# Replacements in an antibody Fv directed at CitS

The target was the sensor protein CitS from Halalkalibacterium halodurans: AQTHEFSNKLNTISGFLQLGKIDEAVDFIQKERKIQQEWIHFFIERVNDPTVSAVLLGKISQAQELGIDVDIDPSSQLLTPLQERQQELLVTMIGNLLENAFDALLASGIENKKIYISFTDMGDDFIFEVEDNGPGIPPQLMESIFEEGFSTKEGTHRGFGLALVKKAVHELGGAIFLEEGELGGACFVLTIPKHE

The starting Fv, with each chain numbered sequentially: VH: EVQLVESGGGLVQPGGSLRLSCAASGFTFSNYYIHWVRQAPGKGLEWVARISWSGGYTRYADSVKGRFTISADTSKNTAYLQMNSLRAEDTAVYYCARGGFRYPLDYWGQGTLVTVSS VL: DIQMTQSPSSLSASVGDRVTITCRASQSIYSYVAWYQQKPGKAPKLLIYAASSLQSGVPSRFSGSRSGTDFTLTISSLQPEDFATYYCQQYYSWPLTFGQGTKVEIK

All structures and binding changes here were computed rather than measured, and reflect a model's assessment of each variant's interface.

1. The first variant carried heavy-chain Y33A/S52Y. Y33, in CDR-H1, lay against target D73 and hydrogen-bonded to it, while S52, in CDR-H2, had no consistent contact with CitS. In the prediction, this variant seemed to bind far less strongly than the starting Fv, which remained the working design. The Fv could no longer be placed reliably on the target, so there were no new contacts to interpret. Alanine removed both the ring and the hydroxyl facing the aspartate, a plausible cause, although the added bulk at position 52 could also have contributed.

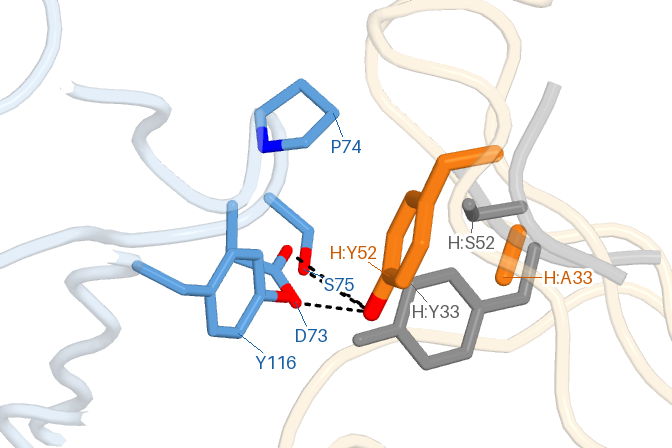
Heavy-chain Y33A/S52Y near target D73, P74, S75 and Y116, with old side chains in gray, new ones in orange and target residues in blue. The close-ups each come from a single predicted structure, whose polar contacts are dashed; the text follows the consensus of the predictions, so the two can differ.

2. Next came heavy-chain N31S/Y33A, both in CDR-H1. N31 only grazed target P74 and S75, and Y33 made its hydrogen bond to target D73. Adding this pair was predicted to make binding much weaker, and neither replacement was kept. Again the model found no dependable arrangement of the complex. Since N31 had so little contact to lose, suspicion fell on Y33A, the replacement shared with the first variant, though it had not been tested alone.

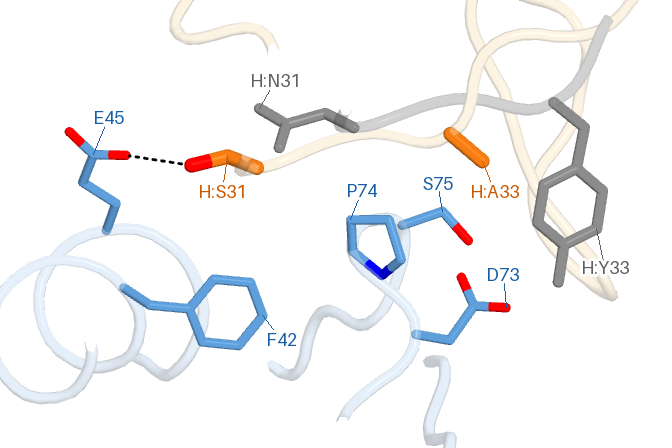
Heavy-chain N31S/Y33A with target F42, E45, D73, P74 and S75.

3. This variant combined heavy-chain Y33A/G56K with light-chain Q55E. Of the original residues, only Y33 engaged the target, at D73; G56 in CDR-H2 and Q55 in CDR-L2 had no lasting partners there. The computed effect on binding was strongly unfavorable, so the working design was unchanged. The binding geometry was too uncertain to show what either new charge did. A similar loss with different accompanying replacements strengthened the inference that heavy-chain position 33 needed a side chain able to reach the aspartate.

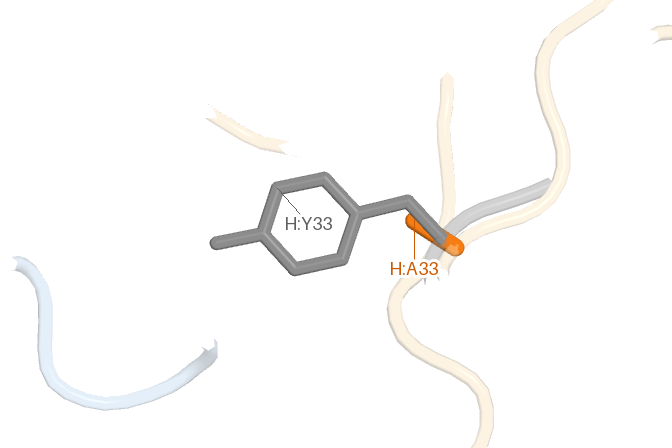
Heavy-chain Y33A, with the old binder superimposed on the new pose and no target residue near enough to draw.

4. Heavy-chain N31D/F101Y/Y103W altered CDR-H1 and CDR-H3. N31 brushed target P74 and S75. F101 rested on the target strand residues S118, F119, T120 and E129 and made a backbone hydrogen bond to S75, while Y103 leaned on target M122. With these replacements made, predicted binding went up, and the variant became the working design. Y101 kept the phenylalanine's contacts and added a hydrogen bond to target E129, as suits a hydroxyl beside a carboxylate. The larger W103 still met target M122, but also reached Q77 and hydrogen-bonded to the S75 backbone. D31 made only glancing contact with target R46, P74 and S75. Adding polar bonds while preserving aromatic packing probably helped, but the individual contributions could not be separated.

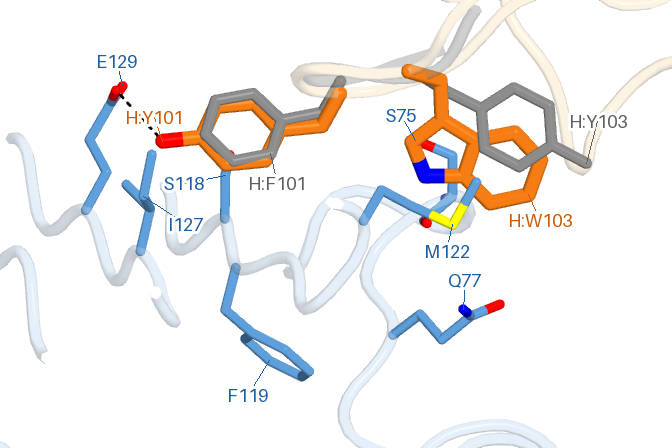
Heavy-chain F101Y/Y103W with target S75, Q77, S118, F119, M122, I127 and E129.

5. Heavy-chain D31N/Y33A/L105F restored the original asparagine at the interface rim, shortened the partner of target D73, and enlarged a CDR-H3 leucine that had no regular target contact. Put simply, the modelled Fv held CitS far less tightly than the working design did, and the variant was dropped. No trustworthy complex emerged. The likeliest reading was that the new CDR-H3 aromatics could not make up for alanine at position 33, although the other replacements again complicated the comparison.

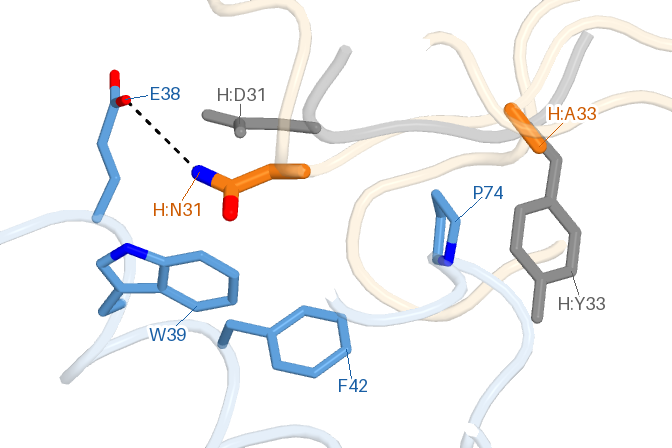
Heavy-chain D31N/Y33A, with the old binder superimposed on the new pose and target E38, W39, F42 and P74 drawn.

6. Light-chain Y91F removed a single hydroxyl from CDR-L3. In the working design, Y91 hydrogen-bonded to the backbone of target M122. The variant appeared, by prediction, to bind much less strongly, and it was not carried forward. Its position on the target was unresolved, but here the loss belonged to one replacement. Because phenylalanine preserves the ring, a reasonable inference was that this site beside the target's loop backbone needed some polarity as well as bulk.

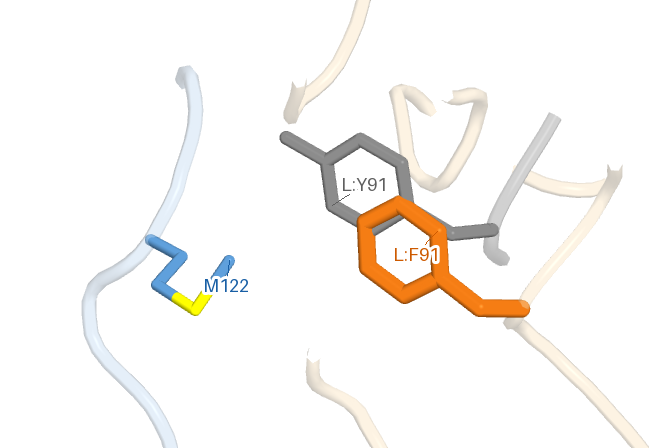
Light-chain Y91F with target M122.

7. Heavy-chain W53P/G55H was combined with light-chain Q55E/Y91H. Neither of the CDR-H2 residues, W53 and G55, touched the target consistently, nor did light-chain Q55; Y91 had its bond to the target M122 backbone. Adding this set was expected to tighten binding, and all four replacements entered the working design. Heavy-chain H55 now lay against target D71 and Y116 and hydrogen-bonded to Y116, reaching surface that glycine could not. Heavy-chain P53 and light-chain E55 found no steady partners. Elsewhere, heavy-chain R59 and light-chain Y32 gained hydrogen bonds to the backbones of target E180 and G123, respectively, while heavy-chain W103 lost its bond to S75. The added contacts may explain the gain, but no replacement was isolated. Light-chain H91 only skimmed target M122, so the tyrosine's bond was dispensable in this setting, and a polar ring may have been enough.

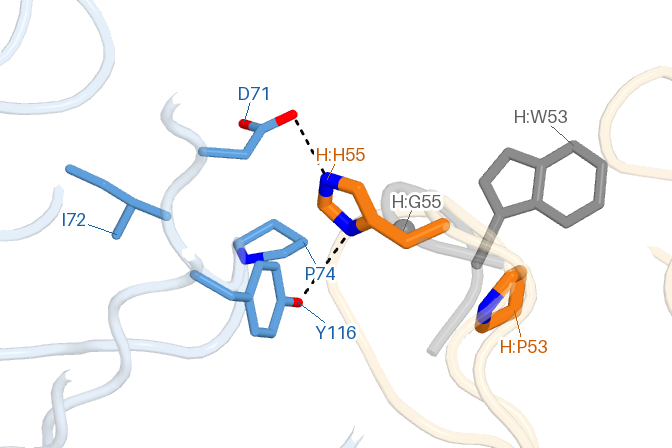
Heavy-chain W53P/G55H with target D71, I72, P74 and Y116.

8. Heavy-chain Y107S replaced a tyrosine at the end of CDR-H3 that made no persistent contact with CitS. The computed effect on binding was essentially nil, and the working design stayed as it was. Serine did not engage the target either, which suggested that the ring was needed neither for contact nor for supporting the loop.

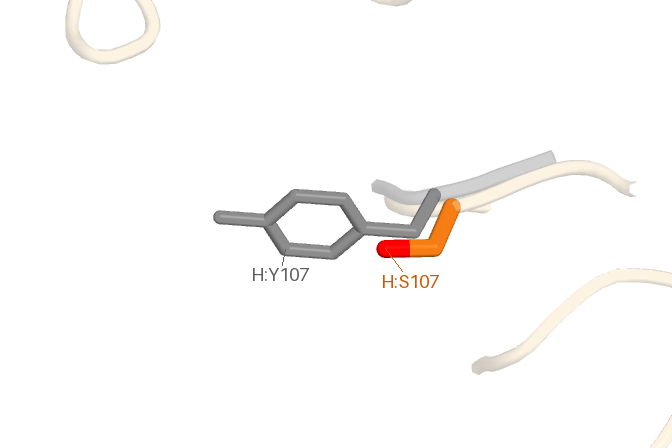
Heavy-chain Y107S, with no target residue close enough to be shown.

9. Heavy-chain P104M changed the CDR-H3 proline that sat against target M122. With methionine there, predicted binding went down sharply, so proline was retained. The model could not settle on a bound arrangement. Proline is compact and restricts the backbone, so a long, flexible side chain may have disturbed the loop's shape or fitted poorly among the residues surrounding the target methionine.

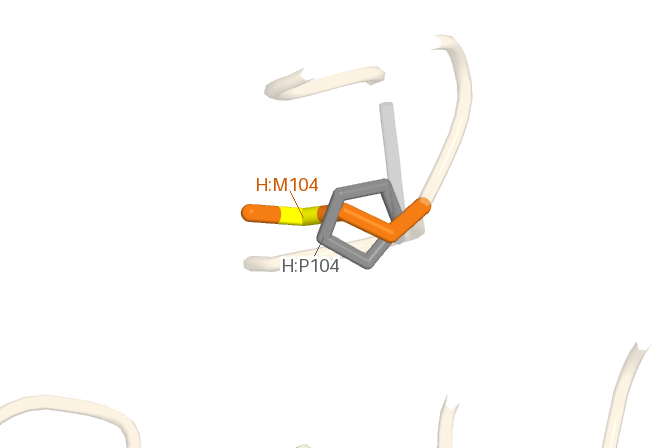
Heavy-chain P104M, with the old binder overlaid on the new pose and no target residue within drawing range.

10. Heavy-chain Y33H/L105F changed the tyrosine bonded to target D73 and the CDR-H3 leucine that lacked a target partner. In short, the Fv was predicted to stick about as tightly as before, and the pair was not adopted. H33 preserved both the packing and the hydrogen bond with D73. F105 made no steady contact, and heavy-chain H55 lost its hydrogen bond to target Y116. Set beside the alanine variants, this suggested that position 33 needed a hydrogen-bonding ring, which either tyrosine or histidine could supply.

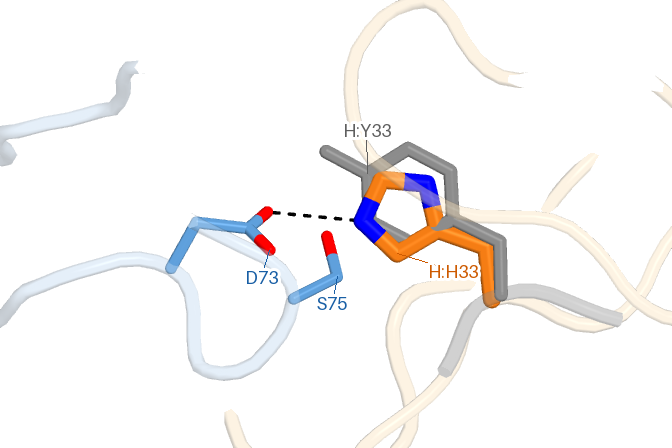
Heavy-chain Y33H with target D73 and S75.

11. Heavy-chain Y33H/Y107S was joined by light-chain S53K, in CDR-L2. Y33 contacted target D73, whereas Y107 and S53 had no stable contacts with CitS. This variant seemed to bind slightly more strongly in the prediction, and it became the working design. H33 maintained the D73 interactions, S107 remained uninvolved, and heavy-chain S54 came to rest against target P74. Light-chain K53 reached the backbone of target M122 with a hydrogen bond, but also brought its positive charge near target K194. A new bond partly offset by repulsion would fit the small gain, though the lysine was never tested by itself.

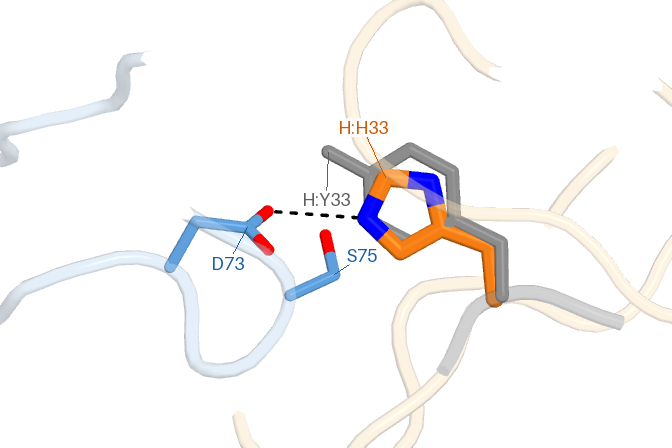
Heavy-chain Y33H in this variant, shown with target D73 and S75.

12. Heavy-chain P104Y put an aromatic residue in place of the proline touching target M122. Adding it was predicted to weaken binding greatly, and it was discarded. Y104 still contacted M122, and heavy-chain D31 gained a salt bridge to target R46, while heavy-chain H55 and R59 gained packing against target P74 and E182, respectively. However, light-chain Y32 lost its packing with target M122, heavy-chain S54 left P74, and R59 lost its bond to the E180 backbone. These exchanges did not readily explain so large a drop. Together with the methionine result, they suggested a need for proline's small size or backbone constraint.

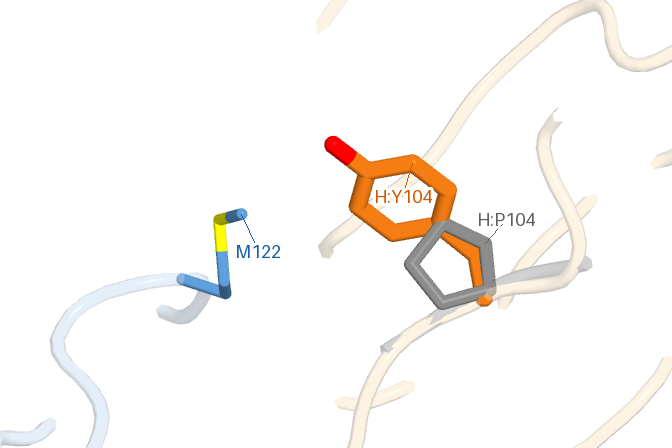
Heavy-chain P104Y with target M122.

13. Heavy-chain S30M lengthened a CDR-H1 residue that just brushed target P74. With this replacement, predicted binding stayed about where it was, and the working design kept serine. Methionine made the same marginal contact, probably because this rim position offered no pocket in which to bury a hydrophobic side chain.

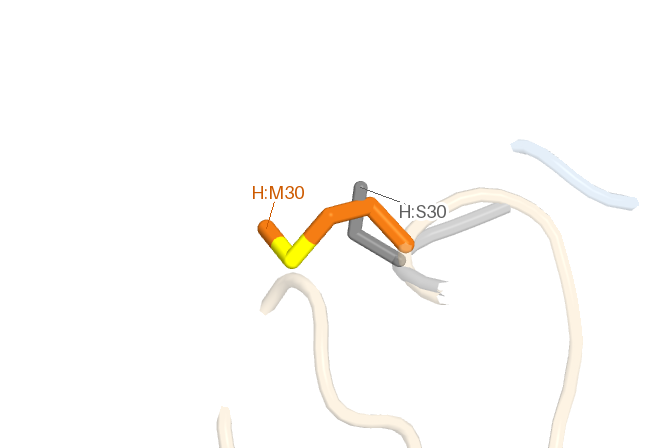
Heavy-chain S30M, with no target residue near enough to appear.

14. Heavy-chain L105F was paired with light-chain L96R. Neither leucine, in CDR-H3 and CDR-L3 respectively, had a sustained contact with CitS. The computed effect on binding was negligible, and neither replacement was kept. The new side chains did not engage the target, while heavy-chain S54 lost its packing with target P74 and light-chain Y32 its packing with M122. Both losses had also occurred with heavy-chain P104Y, so they were unlikely to account for that variant's drop by themselves.

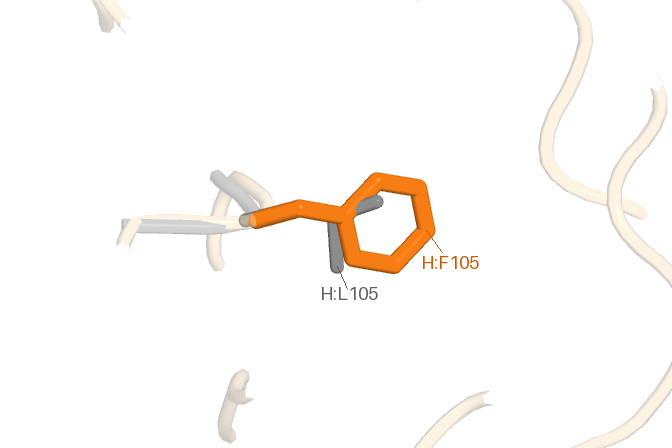
Heavy-chain L105F, with no target residue close enough to draw.

The best design was variant 11, predicted to bind far better than the starting Fv. It carried heavy-chain N31D/Y33H/W53P/G55H/F101Y/Y103W/Y107S and light-chain S53K/Q55E/Y91H.

Its sequence was: VH: EVQLVESGGGLVQPGGSLRLSCAASGFTFSDYHIHWVRQAPGKGLEWVARISPSHGYTRYADSVKGRFTISADTSKNTAYLQMNSLRAEDTAVYYCARGGYRWPLDSWGQGTLVTVSS VL: DIQMTQSPSSLSASVGDRVTITCRASQSIYSYVAWYQQKPGKAPKLLIYAASKLESGVPSRFSGSRSGTDFTLTISSLQPEDFATYYCQQHYSWPLTFGQGTKVEIK

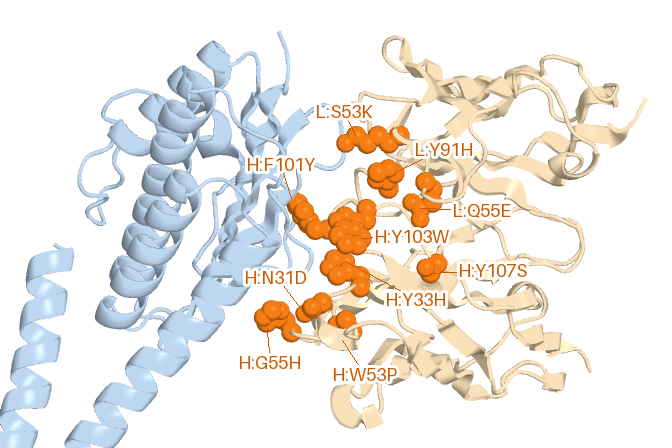
The final complex, with CitS in pale blue, the Fv in pale orange and side chains that differ from the start as orange spheres.

The predictions favored a binder that enclosed target M122 and hydrogen-bonded to the backbone of its loop. Heavy-chain W103 and P104 and light-chain Y32, Y49 and A50 surrounded the methionine, while light-chain S31, Y32 and K53 bonded to the backbone from M122 to D125. The neighboring strands suited aromatic residues, particularly those with a polar tip: heavy-chain Y101 covered target S118 to T120 and bonded to E129, light-chain Y30 bonded to T191, and light-chain Y92 lay against I127.

The target's acidic residues were met by positive charges and hydrogen-bond donors. Heavy-chain R50 and R59 paired with target E182, and R102 with E129 and E179, although these arginines were never varied. Target D73 favored tyrosine or histidine at heavy-chain position 33, and the rings of heavy-chain H55 and Y57 covered target Y116.

The predictions argued against alanine at heavy-chain position 33, larger residues in place of heavy-chain P104, and a nonpolar ring at light-chain position 91, where tyrosine or histidine was accommodated. They offered little reason to alter heavy-chain positions 30, 105 and 107 or light-chain position 96, which had little or no contact with CitS.